# Editing a nanobody against a Rap1a immunity protein domain

A methionine, flexible and greasy, lies in a helix of our target, a Rap1a immunity protein domain-containing protein from Cohaesibacter. Two loops of the starting nanobody meet it there. Nothing here is measured: every structure and outcome is a computed prediction.

Target: MLYAIALLFWLFHGEPSVAFEPKGFTGEKFLGACLSDDPLQQRACNDYFSAVIQSYKMGGGVVYVQTHARIEDEKERSRAIWEALQVCHGAAFNPKEAQSDVIKHLQQNPSMQRSSADLMIIVSLMEMFPCN

Starting nanobody: EVQLQESGGGLVQAGGSLRLSCAASGSIPSNQAMGWYRQAPGKQREVVAVIVSGIITLYVDSVKGRFTISRDNAKNTVYLQMNSLKPEDTAVYYCNVIGGGRILGLEWGKGTLVTVSS

Here is the predicted structure of the unmutated complex.
Amino acid sequence: MLYAIALLFWLFHGEPSVAFEPKGFTGEKFLGACLSDDPLQQRACNDYFSAVIQSYKMGGGVVYVQTHARIEDEKERSRAIWEALQVCHGAAFNPKEAQSDVIKHLQQNPSMQRSSADLMIIVSLMEMFPCN
Amino acid sequence: EVQLQESGGGLVQAGGSLRLSCAASGSIPSNQAMGWYRQAPGKQREVVAVIVSGIITLYVDSVKGRFTISRDNAKNTVYLQMNSLKPEDTAVYYCNVIGGGRILGLEWGKGTLVTVSS
């Protein structure tokens, strides 16, 4: 039981279709791990956020290759993928800063906490980094 | 000003299906993320489904495998196909943009009521 969050991160090394996330893992549970004083829960928070970000970006990469000529520069390609995903964070995406901002956003929006953690992380990113 | 009008709600027995429509009165950028929300009596409005760039779809866990969001850019319309309906799905359903809130200036529509009876 105590390793449920950590096991989620271990199982998420393969294909995007792998069901590593338990049903009912809410923004509230994610937030609780991120705000815990327990170092194990802090690491699980970081790894879960990174896994969600990586999974979403990977999906965007599939969309990108179907709709764009290949961009050779890795930084410009990464930016194009995020913009196609409706997350416009500027010159460089910093996962650690984005994670902190998402945590604050969830704290300020209790209704989002009742929803699935992965969806709420992604929606928060789109709300904080609009493409306008 | 773009206005949103939801339709397709109604009374249906558990296990039944409904298809909701969200028509926009004007053009919404084809890459703009769109979503369906729902609000049950006495509860806050919550995101149910999201479509990004017309291709990537995301759902809350409680509706995965039962609901399908889609978008027809030519008709300026977003759909929610709702299958295997449960009483817990009873709510007023709304559509709106996800993220990017200031540019479109969209107000909430009136919503469409879905009632799922036992």
């Amino acid at each position: 039981m105590l390793y449920a969050i950590a096991l989620l991160f271990w199982l998420f090394h393969g294909e995007p279709s792998v069901a590593f996330e338990p049903k009912g893992f809410t923004g509230e549970k994610f937030l609780g791990a991120c705000l815990s004083d327990d170092p194990l829960q802090q690491r699980a928070c970081n790894d879960y956020f990174s896994a969600v970000i990586q999974s979403y970006k990977m999906g965007g990469g599939v969309v990108y290759v179907q709709t764009h000529a290949r961009i050779e520069d890795e930084k410009e390609r990464s930016r194009a993928i995020w913009e196609a995903l409706q997350v416009c964070h500027g010159a460089a995406f910093n996962p650690k800063e984005a994670q902190s901002d998402v945590i604050k956003h969830l704290q300020q929006n209790p209704s989002m906490q009742r929803s699935s953690a992965d969806l709420m992380i992604i929606v928060s990113l789109m709300e904080m980094f609009p493409c306008n | 000003e773009v206005q949103l009008q939801e339709s397709g709600g109604g009374l249906v027995q558990a296990g039944g299906s409904l298809r909701l429509s969200c028509a926009a009165s004007g053009s919404i950028p084809s890459n703009q993320a769109m979503g369906w929300y729902r609000q049950a009596p006495g509860k806050q409005r919550e995101v149910v489904a999201v479509i990004v760039s017309g291709i990537i779809t995301l759902y809350v866990d409680s509706v995965k495998g039962r609901f399908t969001i889609s978008r027809d850019n030519a008709k300026n319309t977003v759909y929610l196909q709702m299958n295997s309906l449960k009483p817990e799905d009873t709510a007023v359903y709304y559509c709106n943009v996800i993220g990017g809130g200031r540019i479109l200036g969209l107000e909430w529509g009136k919503g469409t009521l879905v009632t799922v009876s036992s």

Numbering runs sequentially along each chain, without an antibody scheme. The methionine is target M126, touched by binder V52 in CDR2 and I98 in CDR3. Each variant is compared with the parent sequence, the best design so far.

## G99S and G100S

Problem: Are these CDR3 edits predicted to improve binding, or are they a liability?

Solution: Neither; the pair is neutral. Both glycines only graze the target. Binder S99 rests against target M126 and hydrogen-bonds to its backbone, but S100 finds no steady partner and V52 loses M126. The parent sequence stays.

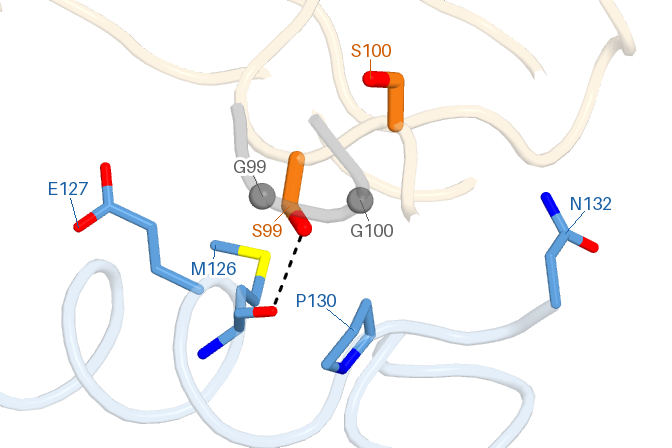
G99S and G100S near target M126, E127, P130 and N132, with old side chains gray, new ones orange and target residues blue. Throughout, dashed lines are the polar contacts of just the one model drawn; a bond that most other predictions lack is treated as absent in the text.

## N31Y

Problem: Is N31Y, in CDR1, a predicted upgrade?

Solution: No, it's a sideways move, and is set aside. Binder N31 makes a backbone hydrogen bond to target Q86, which tyrosine merely brushes. That bond appears dispensable.

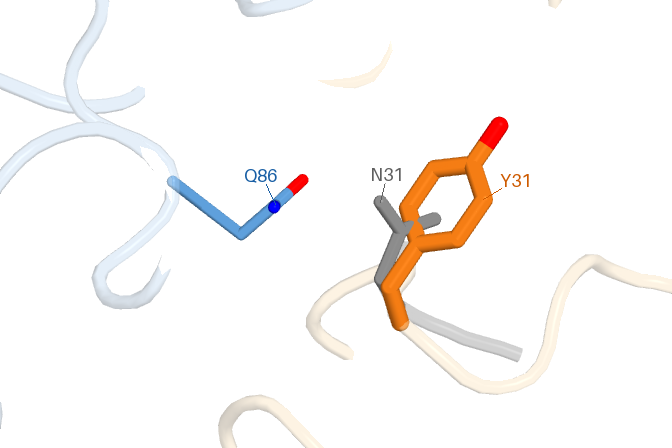
N31Y beside target Q86.

## L58Y

Problem: Where does the CDR2 variant L58Y land relative to the parent sequence?

Solution: Far below it in the predictions, so leucine stays. Binder L58 nestles against target L119 and I122. Tyrosine keeps both and adds target Y56, so contacts alone don't explain the drop. Perhaps a rigid, polar-tipped ring fits this greasy patch poorly.

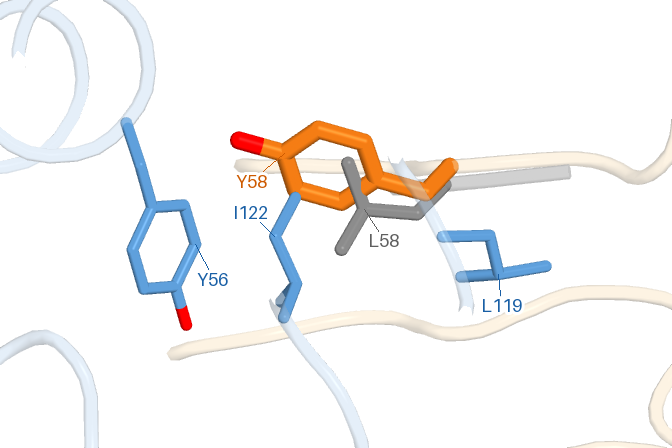
L58Y with target Y56, L119 and I122.

## S53L

Problem: Does S53L, in CDR2, help or hurt modelled binding?

Solution: It helps, and joins the parent sequence. Binder S53 hydrogen-bonds to the backbone of target A84, whereas leucine leans on both A84 and V63. Covering these nonpolar side chains is probably worth more than the bond.

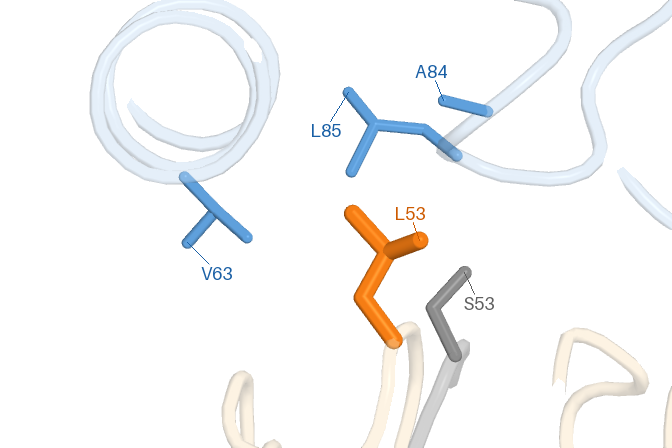
S53L with target V63, A84 and L85.

## Q32R and G101R

Problem: Are Q32R in CDR1 and G101R in CDR3 an expected upgrade?

Solution: Yes, and both carry forward. Binder Q32 only skims target Q86, and G101 has no steady partner. Now R32 hydrogen-bonds to the backbone of target C131, and R101 forms a salt bridge with target E127. Arginine's reach and charge plausibly suit these polar groups, though neither edit can be credited alone.

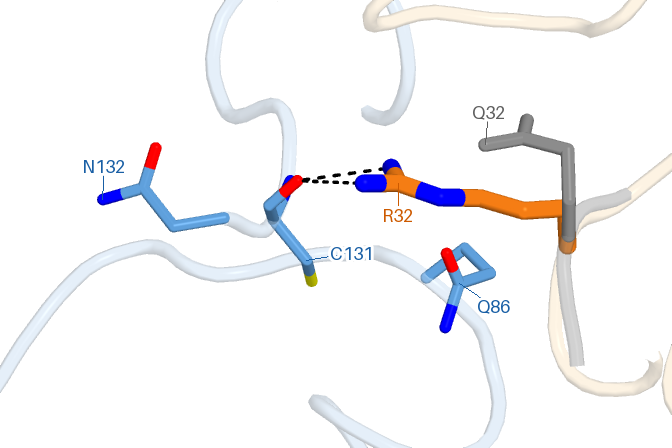
Q32R with target Q86, C131 and N132.

## L58R

Problem: Where do the predictions place L58R?

Solution: On par with the parent sequence, which stays. Binder L58 now touches target Y56, L119 and I122; arginine retains only I122, while binder V52 and V60 pick up target M126 and S115. Its flexible stem may adapt where tyrosine's ring cannot.

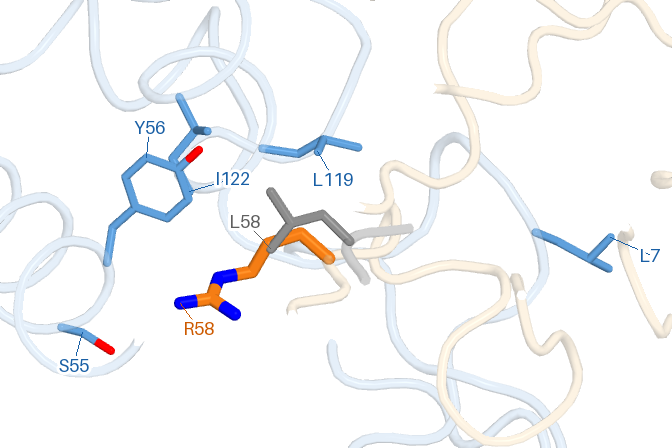
L58R with target Y56, L119 and I122.

## R32Y and I55V

Problem: Do R32Y and the CDR2 edit I55V improve predicted binding, or are they a liability?

Solution: Neither, and they aren't kept. Binder Y32 preserves the hydrogen bond to target C131, and the shorter V55 still reaches target V63. The salt bridge from binder R101 to target E127 disappears, suggesting it isn't essential.

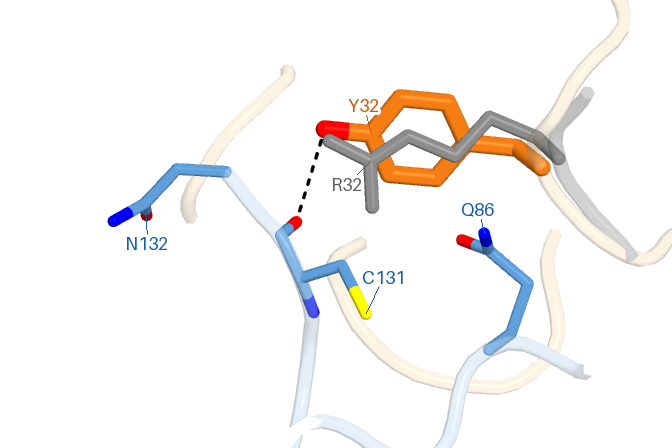
R32Y with target Q86, C131 and N132.

## I103F

Problem: Is I103F, in CDR3, an upgrade for modelled binding?

Solution: No, it's a sideways move, so isoleucine remains. Binder I103 sits against target P130, and phenylalanine spreads onto C131 and N132 as well. Extra coverage of the target's tail seems to add little.

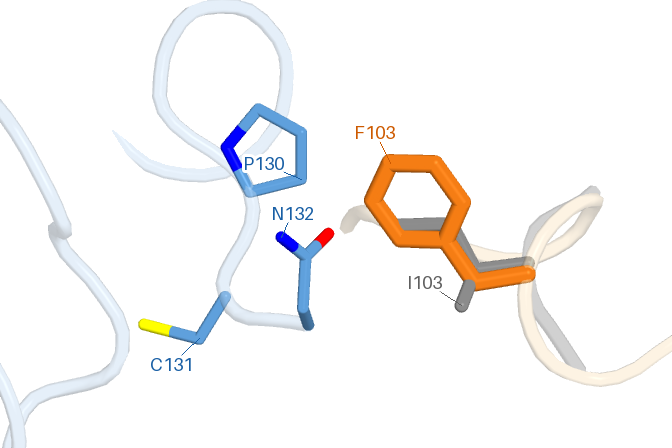
I103F with target P130, C131 and N132.

## T57R, I98V and I103R

Problem: Where does this triple variant land?

Solution: Level with the parent sequence in the predictions, and it isn't adopted. Binder position 57, in CDR2, has no steady partner either way. V98 touches target V123 and M126, as isoleucine does. R103 keeps target P130 and adds hydrogen bonds to its backbone and to N132, for no net gain.

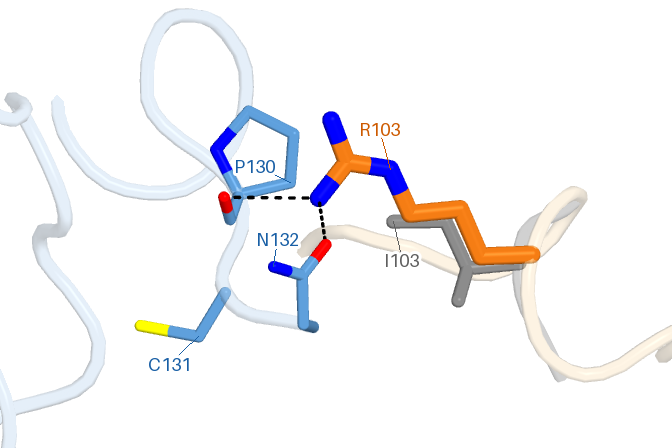
I103R with target P130, C131 and N132.

## R32I and G100P

Problem: Are R32I and G100P expected to improve binding, or are they a liability?

Solution: They're a large liability, and are dropped. Isoleucine's side chain cannot hydrogen-bond, and binder position 32 loses target C131. Binder P100 presses closer to target P130 than glycine does, but I103 loses P130 and R101 loses E127. The missing bond, a stiffened CDR3 or both could be responsible.

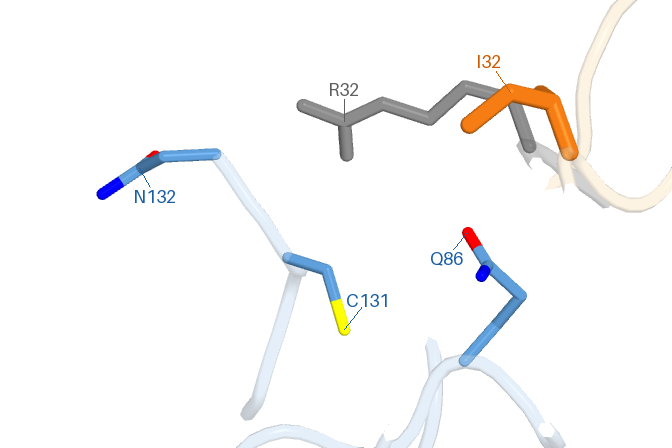
R32I with target Q86, C131 and N132.

## I55G and I98V

Problem: Is this pair a predicted upgrade?

Solution: No, it's a sideways move, and the parent sequence holds. Glycine gives up binder I55's contact with target V63, while nearby L53 gains target G60. Binder V98 again keeps target V123 and M126. Position 55 apparently needs little bulk.

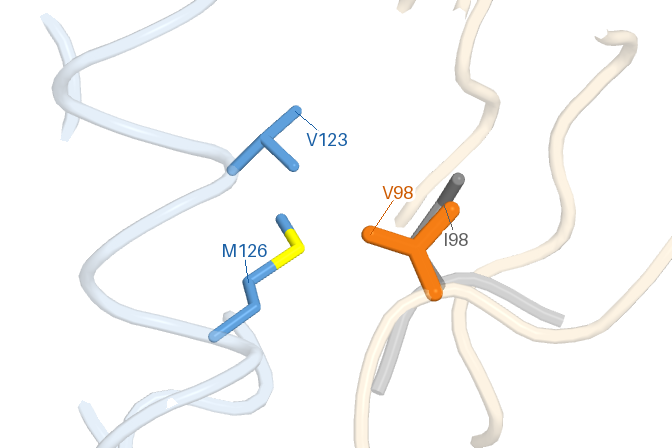
I98V with target V123 and M126.

## V52I

Problem: Where does V52I land relative to the parent sequence?

Solution: Below it, by prediction, so valine stays. Binder V52 now lies against target Y56 and L85. Isoleucine holds only L85, and binder L58 also loses Y56. One extra carbon may be enough to crowd this spot.

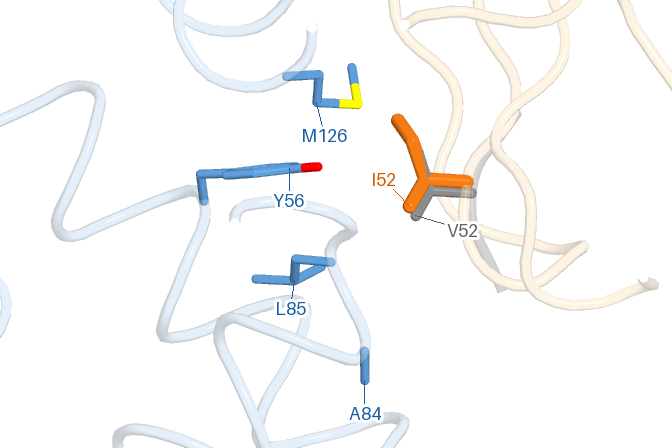
V52I with target Y56, A84, L85 and M126.

## R32Y and L58P

Problem: Do R32Y and L58P help or hurt computed binding?

Solution: They hurt greatly, and are discarded. The variant can't be placed reliably on the target, so its contacts are unknown. Since R32Y is tolerated alongside I55V, proline is the likelier cause: it removes the leucine touching target Y56, L119 and I122, and may distort the binder's strand.

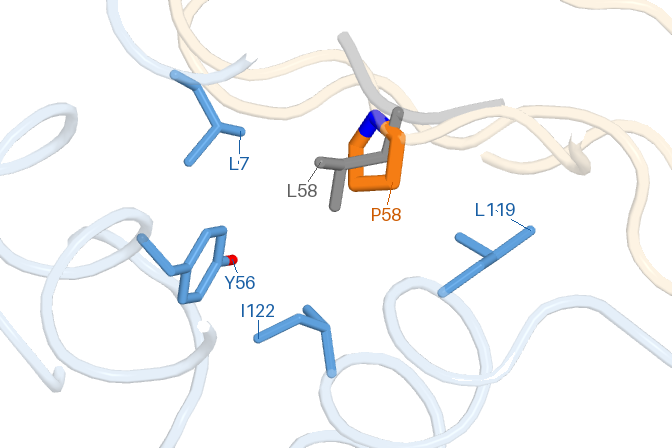
L58P laid onto the earlier design's pose, with target Y56, L119 and I122.

## N31Y, A33Q and V52F

Problem: Are these CDR1 and CDR2 edits an expected upgrade?

Solution: No, they're a steep downgrade and aren't kept. No trustworthy binding arrangement emerges. In the parent sequence, binder A33 touches target M126, and V52 touches target Y56 and L85. N31Y is neutral on its own, so crowding at 33 or 52 is a reasonable guess.

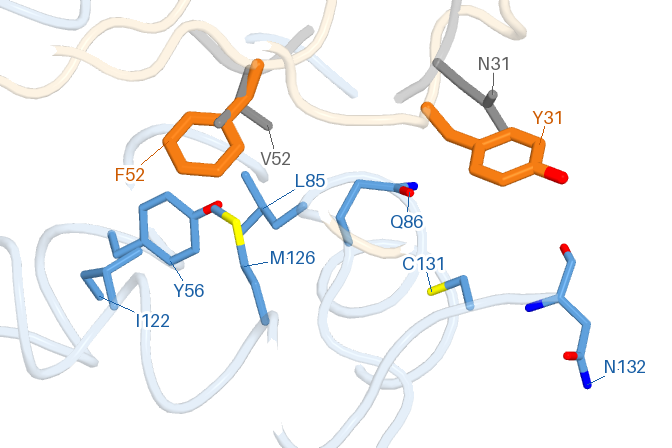
V52F and N31Y laid onto the earlier design's pose, with target Y56, L85, Q86 and M126.

## I55A, I56V and I98V

Problem: Where does this variant, with smaller side chains in CDR2 and CDR3, land?

Solution: Above the parent sequence in the predictions, and all three edits carry forward. Each keeps its old partners: target V63 for binder A55 and V56, target V123 and M126 for V98. Binder V56 adds target Y56 and L53 adds target G60, though R101's salt bridge goes. Trimming may let CDR2 settle closer, but no single edit is isolated.

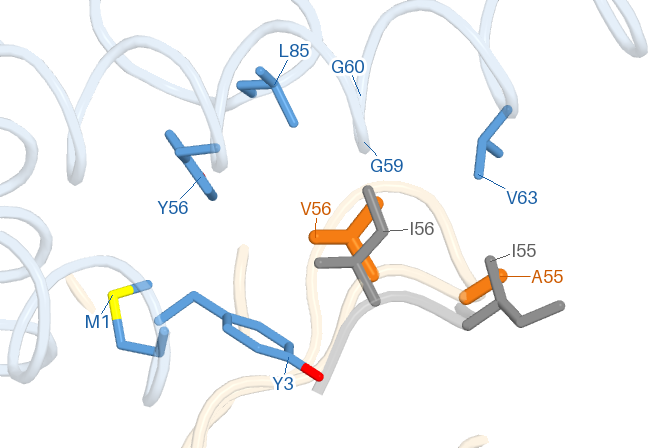
I56V and I55A with target Y56, G59, G60, V63 and L85.

## What this target wants

The best design carries Q32R, S53L, I55A, I56V, I98V and G101R. It is predicted to bind far better than the start, with a confidently modelled interface.

Final nanobody: EVQLQESGGGLVQAGGSLRLSCAASGSIPSNRAMGWYRQAPGKQREVVAVIVLGAVTLYVDSVKGRFTISRDNAKNTVYLQMNSLKPEDTAVYYCNVVGGRRILGLEWGKGTLVTVSS

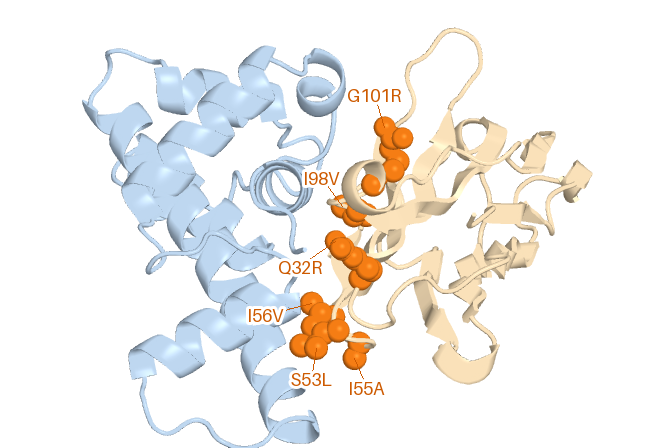
The final complex, target pale blue and binder pale orange, with side chains that differ from the start as orange spheres.

The predictions favor modest aliphatic side chains over the target's greasy helices. Binder L53 covers target G60, V63, Y64 and A84, with small residues at 55 and 56 beside it. Binder V52 meets target L85, L58 meets Y56, L119 and I122, and valine or isoleucine at 98 meets V123 and M126.

Around that core, they favor a hydrogen-bonding residue at binder position 32, such as arginine, reaching the backbone of target C131. The binder's framework retains polar links from Q44, D61 and K64 to target S111, S116 and D118, respectively, though no edit tests them.

They disfavor anything larger than valine at binder position 52 and tyrosine at 58. Proline at 58 or 100, isoleucine at 32 and glutamine at 33 are suspect, but appear only in combinations. Extra contacts from binder position 103 to the target's tail bring no predicted gain.